# Designing a minibinder against a Pseudonocardia anti-anti-sigma factor

The target is an anti-anti-sigma factor from Pseudonocardia.

Target sequence: MTRPRPHTHVMLVEKREHPTGAVLLTIHGEIDAATSPALERRLRDYSGTTDRVVLDLREVTFLSVHAITMLTATHTHAASRGTALQLIVGRGSPVERALLVTDRLHPSPLAITITDER

Starting binder sequence: MEDEIEFYFLLAESVFKYIKNREAAKRMGLTDEEIEELIREVLEEMDRIAERVPGLPSAERVLRLLRELVRRRKEFSLEIFRRFIRQ

The two are predicted to dock like this:
Amino acid sequence: MTRPRPHTHVMLVEKREHPTGAVLLTIHGEIDAATSPALERRLRDYSGTTDRVVLDLREVTFLSVHAITMLTATHTHAASRGTALQLIVGRGSPVERALLVTDRLHPSPLAITITDER
Amino acid sequence: MEDEIEFYFLLAESVFKYIKNREAAKRMGLTDEEIEELIREVLEEMDRIAERVPGLPSAERVLRLLRELVRRRKEFSLEIFRRFIRQ
């Protein structure tokens, strides 16, 4: 007997608050059209409630072009409410490649910090 | 031109994920019609790029490859893509 498998990709969001009031969101898994709406809602909920949201993408294994478009729109929305969105990206990661290739063709205002992975 | 080839690959990779993870996308609230529309839009953009960049295949040829990879439970990578377009 063959059972349907549960869905094979998951986006997990871990939240921490820095003592200075910044919000750190660590994302695991894949960010694509299916998972983006939940992340977008989370990011919009913080807009206007803190000076800075740091989105740590070092554990993200796939970032679609759709998700980059969503992050760009969310950056603009958050900035209009006084909240800076900052992305942490692992050097040499597929997320870094997706962001850099897309930015070269369609420049965006995303604030990206490229760092060595731990 | 290399940036456009890599961007085309990123679009193809998105199509691969929509095909591979269709049931998960439906659980997250996308309808079959919405998934097909997303795929169609990406395929159209891929074809627009292929019109401008020599050596890129049609989106239809890439879609056939991607469906075969999903059927065989194989991954899609930039290396596989580059080998494919050298044909």

Nothing here is measured in a lab: the structures are computed, and each mutation's effect is judged by prediction alone.

## Helix 1 opposite the target's Glu30

The first candidate carries N21D. Asn21, on the binder's helix 1, only grazes the target's His9 and Glu30. Predicted binding is far weaker, and the candidate has no reliable bound pose. Aspartate is nearly the same shape as asparagine, so charge is the likely culprit: a carboxylate here would repel Glu30. The starting design remains the parent sequence.

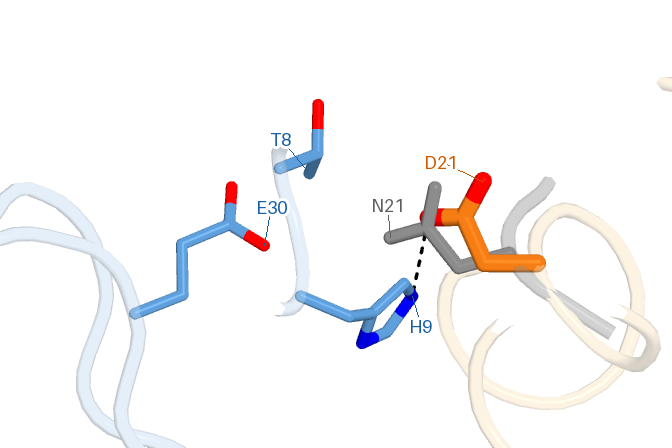
N21D near the target's Thr8, His9 and Glu30, with the old side chain in gray, the new one in orange and target residues in blue. In every panel, a dashed line is a polar contact in that particular model; the text follows the consensus of the predictions, so the two can differ.

A turn earlier, K17R replaces a lysine that forms a salt bridge with the target's Glu30 and rests against its Phe62. The mutation is predicted to be neutral and is not kept. Arginine retains both interactions, and its added packing against Glu30 brings no evident benefit.

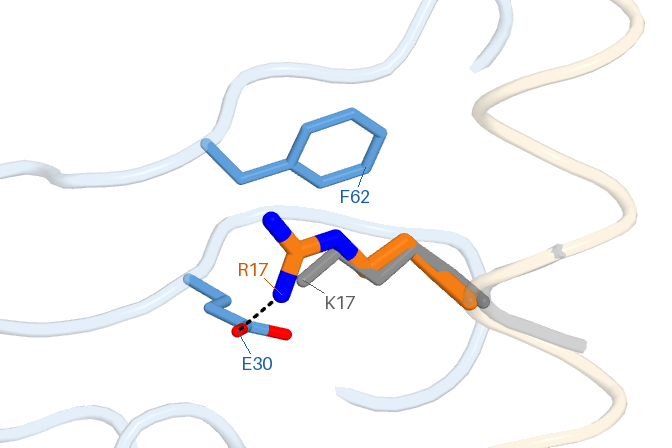
K17R beside the target's Glu30 and Phe62.

## The N-terminal turns of helix 1

F7Y adds a hydroxyl to the binder's Phe7, whose ring sits among the target's Val65, Val101, Thr102, Leu105 and His106. Predicted binding is stronger, and this candidate becomes the parent sequence. Tyr7 keeps those neighbors except Val101. The hydroxyl may suit a site that includes the polar Thr102 and His106, but no new hydrogen bond appears, so the contacts do not establish the reason.

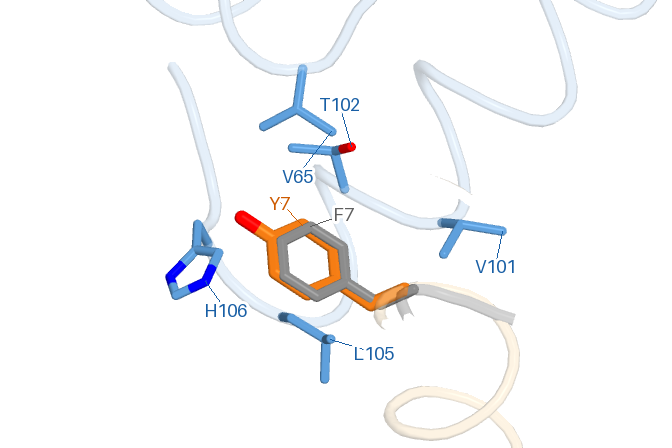
F7Y among the target's Val65, Val101, Thr102, Leu105 and His106.

E4D shortens the binder's Glu4, which lies against the target's Leu105. This is predicted to be deleterious, so Glu4 stays. Asp4 has the same charge but scarcely reaches Leu105. The missing methylene probably matters for packing, and aspartate is also generally a poorer helix former.

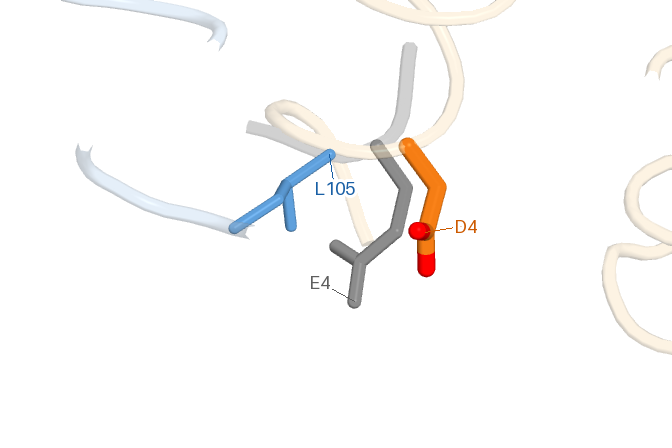
E4D next to the target's Leu105.

E6R reverses the charge of the binder's Glu6, which in the parent sequence touches the target's Val101 and forms a salt bridge with its Arg104. Predicted binding is much weaker, with no trustworthy model of the complex, and the mutation is dropped. An arginine here would face both Arg97 and Arg104 of the target, making repulsion a plausible cause.

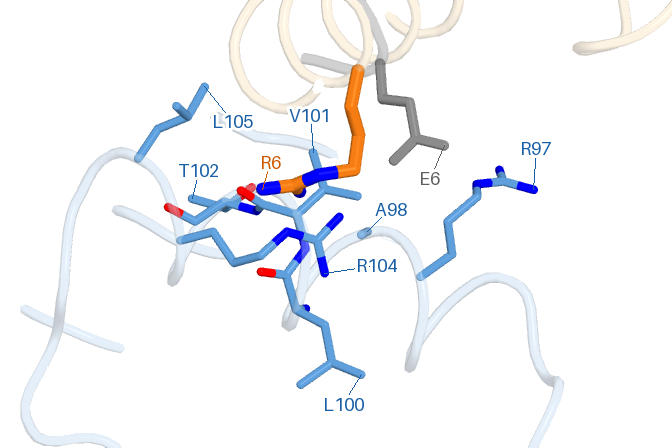
E6R laid onto the parent's pose, near the target's Arg97, Val101 and Arg104.

L10S puts a small polar residue in place of the binder's Leu10, which packs against Ala98 and Val101 on a target helix. The effect is predicted to be strongly deleterious, and no dependable pose emerges. Serine probably cannot cover this nonpolar surface as leucine does. The parent sequence keeps Leu10.

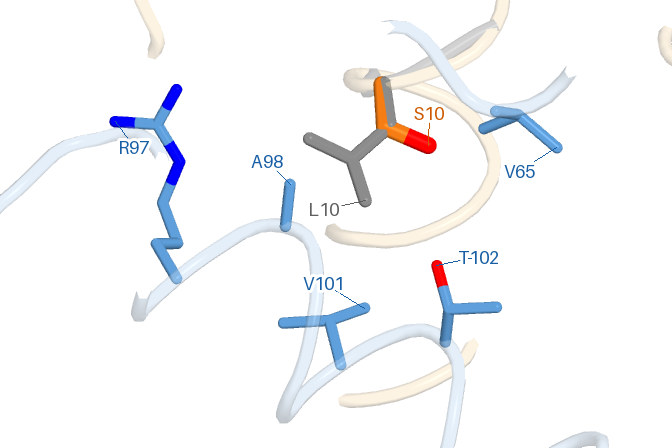
L10S laid onto the parent's pose, facing the target's Val65, Ala98 and Val101.

## Along helix 1 and across to helix 2

K17F swaps the binder's Lys17, partner of the target's Glu30 and Phe62, for an aromatic residue. Predicted binding is weaker, and the candidate is set aside. Phe17 touches both target residues, but the salt bridge is gone. Packing alone seems insufficient here, perhaps because the ring covers the Glu30 carboxylate without offering it a polar partner.

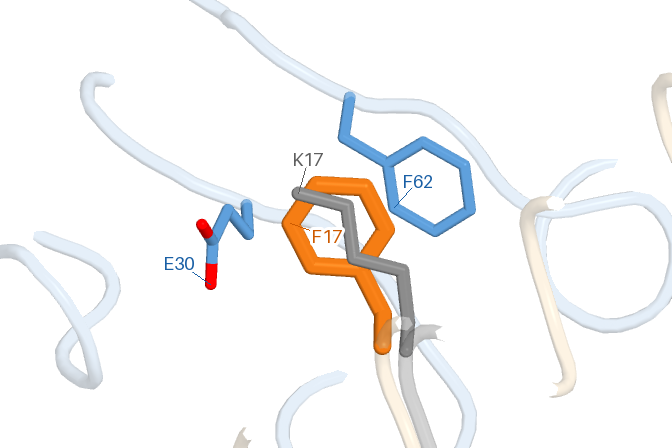
K17F against the target's Glu30 and Phe62.

E4Y places a ring where the binder's Glu4 meets the target's Leu105. Predicted binding is about the same, so the parent sequence stands. Tyr4 still packs against Leu105. Read alongside E4D, this suggests that reach matters more than charge at position 4.

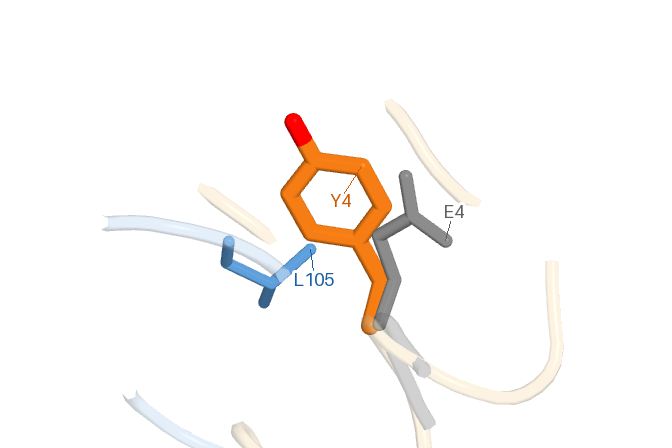
E4Y alongside the target's Leu105.

E13M removes the charge from the binder's Glu13, which in the parent sequence leans on the target's Phe62 and makes a salt bridge with its Arg97. Predicted binding is far weaker, and the binder can no longer be placed with confidence. Methionine could in principle pack against Phe62, but it cannot pair with Arg97, which may explain the loss. Glu13 is retained.

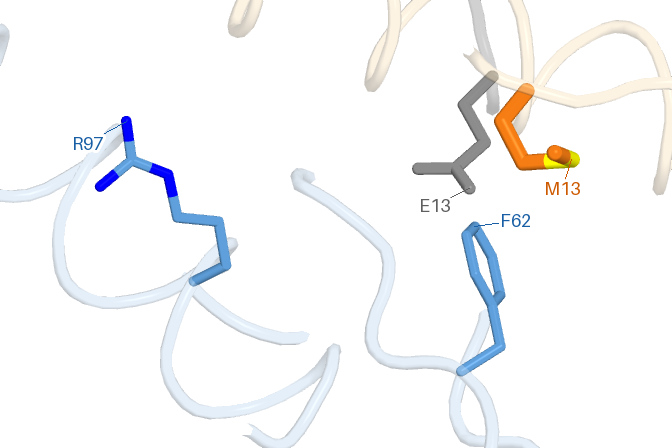
E13M near the target's Phe62 and Arg97.

E6F replaces the binder's Glu6, with its Val101 contact and Arg104 salt bridge on the target, by phenylalanine. This is predicted to be neutral and is not carried forward. Phe6 packs against Arg97 and Val101. Elsewhere, the binder's Asp3 gains a contact with Val101 while its Leu10 loses one, and its Asn21 gives up a hydrogen bond that the parent makes to Glu30. New packing may offset these losses. The salt bridge thus looks replaceable, which suggests that E6R suffers from more than its removal.

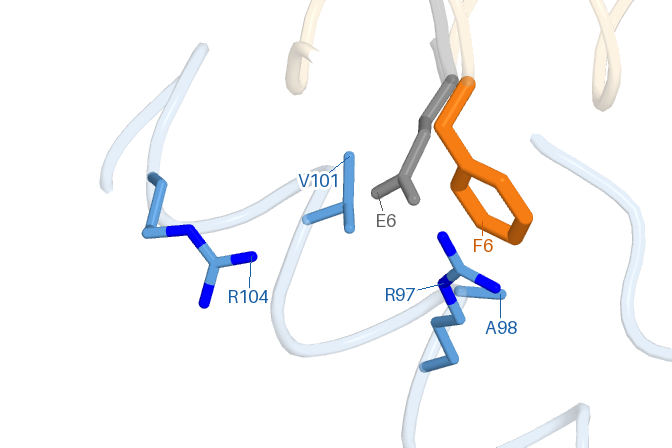
E6F among the target's Arg97, Ala98, Val101 and Arg104.

On the binder's helix 2, L38Y enlarges a leucine that touches Ala33 in a target loop. The mutation is predicted to be deleterious, and Leu38 stays. Tyr38 keeps Ala33 and also reaches the target's His66. However, the binder's Asp3 stops packing against Arg104 and Leu105, and its Asn21 loses the hydrogen bond to Glu30. The larger ring may shift the whole binder, trading one local contact for several elsewhere.

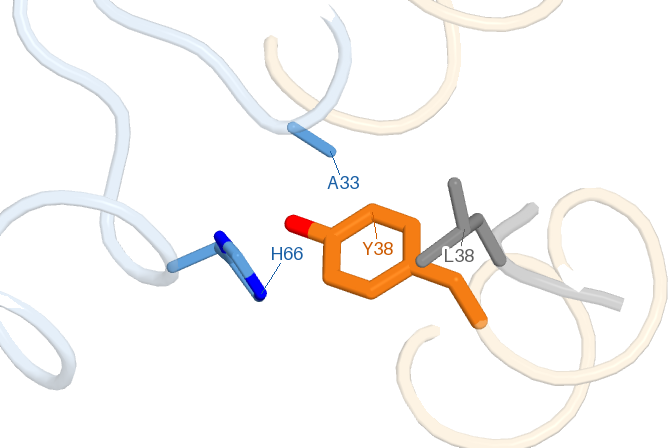
L38Y by the target's Ala33 and His66.

## Helix 1 from the target's Leu105 to its Phe62

Y7H changes the ring of the binder's Tyr7, which is surrounded by the target's Val65, Thr102, Leu105 and His106. Predicted binding is much weaker, without a credible pose, so tyrosine remains. Histidine is smaller and more polar than either phenylalanine or tyrosine, and probably fills this partly hydrophobic site poorly.

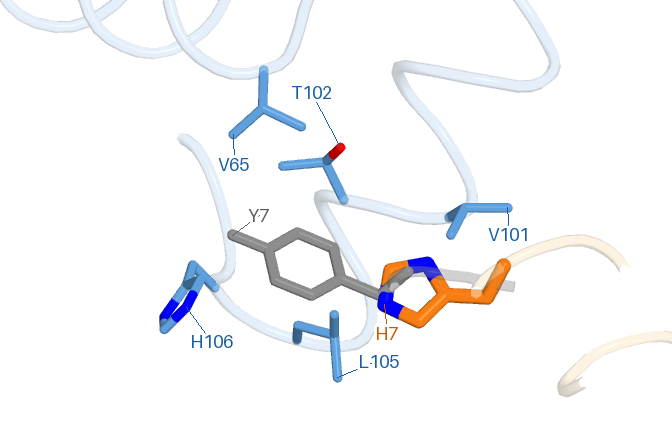
Y7H among the target's Val65, Val101, Thr102, Leu105 and His106.

S14D introduces a carboxylate at the binder's Ser14, which only brushes the target's Phe62, Ser64 and Val65. Predicted binding is far stronger, and this candidate becomes the parent sequence. Asp14 packs against Ser64 and Val65 and hydrogen bonds to the backbone of Val65 and His66. The binder's Leu10 also gains a contact with Val65.

Val65 and His66 lie at the start of a target helix, where backbone NH groups lack their usual partners and the helix dipole favors negative charge. Asp14 likely caps this helix from across the interface, an interaction that a list of the target's side chains would not suggest.

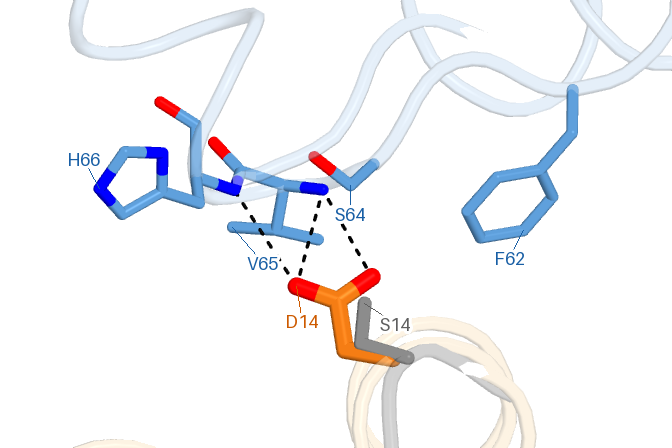
S14D beside the target's Phe62, Ser64, Val65 and His66.

E6W sets tryptophan in place of the binder's Glu6, which still touches the target's Val101 and pairs with its Arg104. Predicted binding is weaker, and the mutation is not kept. Trp6 packs against Arg97 and Val101, as Phe6 does, but other contacts move. The binder's Glu4 leaves Leu105 and its Leu10 leaves Val65, while its Asn21 switches hydrogen bond partner from Glu30 to Asp32 and its Ala25 meets Ala34. The bulkier ring may nudge helix 1 out of position, though E6F is tested in a different parent, so size is not the only difference.

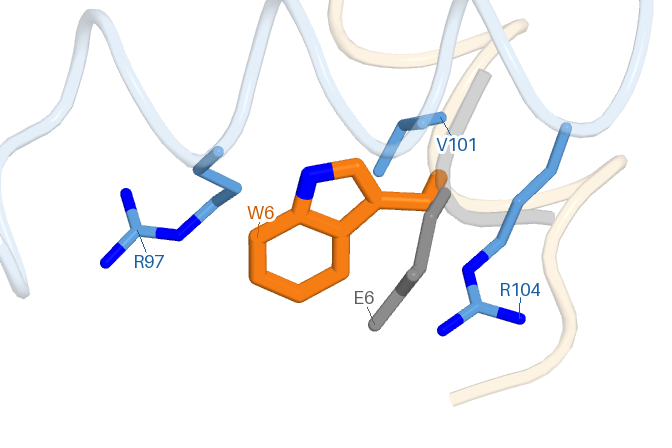
E6W near the target's Arg97, Val101 and Arg104.

L10E puts a charge at the binder's Leu10, now in contact with the target's Val65, Ala98 and Val101. This is predicted to be highly deleterious, and no convincing pose is found. Glutamate is closer to leucine in size than serine is, but burying a carboxylate among nonpolar groups is costly. Both mutations point to a need for hydrophobic bulk, and Leu10 stays.

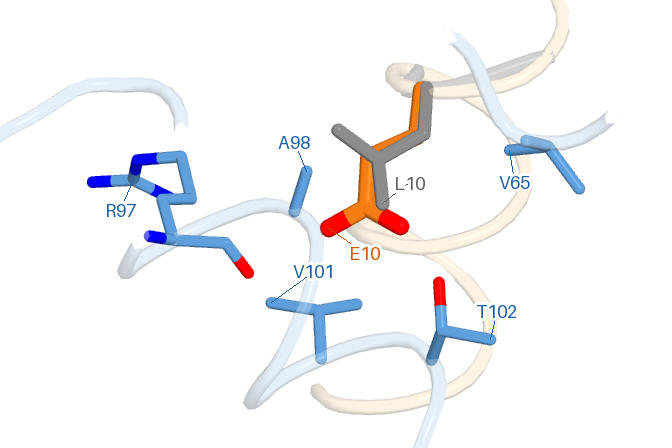
L10E laid onto the parent's pose, facing the target's Val65, Ala98 and Val101.

K17N substitutes a short, neutral amide for the binder's Lys17, which bridges to the target's Glu30 and packs against its Phe62. The mutation is predicted to be beneficial and is kept. Asn17 hydrogen bonds to Glu30 and preserves the Phe62 contact. Lysine, arginine and asparagine can all donate a hydrogen bond, whereas phenylalanine cannot, so a donor seems to matter more than a positive charge. Asparagine's advantage may be that it has less flexibility to lose on binding, though the contacts do not show this.

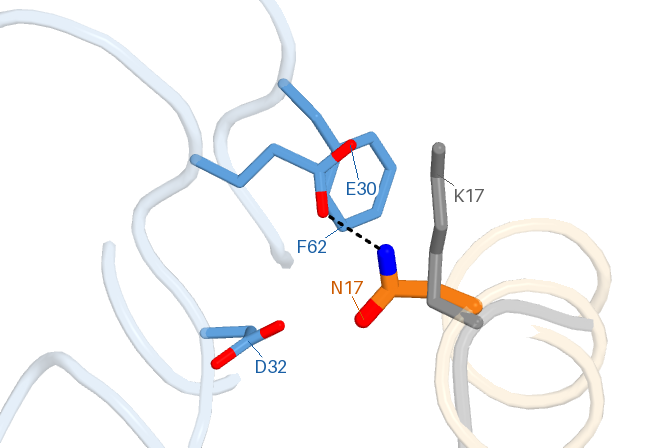
K17N near the target's Glu30, Asp32 and Phe62.

## The whole interface

The best design combines F7Y, S14D and K17N. Its predicted binding is far stronger than that of the starting design, and its interface is modelled with confidence.

Final binder sequence: MEDEIEYYFLLAEDVFNYIKNREAAKRMGLTDEEIEELIREVLEEMDRIAERVPGLPSAERVLRLLRELVRRRKEFSLEIFRRFIRQ

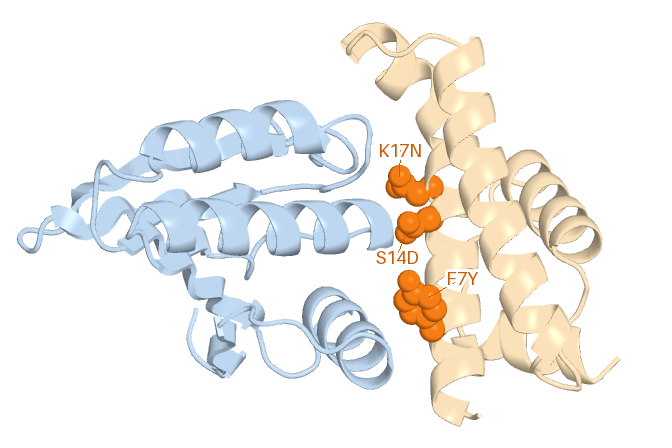
The final complex, with the target in pale blue, the binder in pale orange and the side chains changed by F7Y, S14D and K17N as orange spheres.

The predictions favor a binder whose helix 1 carries most of the interface, with hydrophobic packing at one end and well-placed polar groups further along. Binder position 7 wants a large aromatic ring against the target's Val65, Thr102, Leu105 and His106, with tyrosine preferred to phenylalanine. Position 10 wants a hydrophobic residue such as leucine over Val65, Ala98 and Val101. Aspartate at position 14, bonded to the backbone of Val65 and His66, gives the largest predicted gain.

Around this core, the predictions favor a hydrogen bond donor at binder position 17, asparagine being the best tried, and retaining Asn21, both facing the target's Glu30. Glutamate is preferred to methionine at 13, although its salt bridge to the target's Arg97 is absent from the final model. Position 4 accepts glutamate or tyrosine, both long enough to reach Leu105, and position 6 accepts glutamate or phenylalanine.

The predictions disfavor like charges facing each other, as with binder Arg6 near the target's arginines or binder Asp21 near its Glu30. They also argue against histidine at 7, serine or glutamate at 10, a short side chain at 4, a nonpolar ring at 17, and added bulk that appears to disturb contacts elsewhere, as with tryptophan at 6 or tyrosine at 38.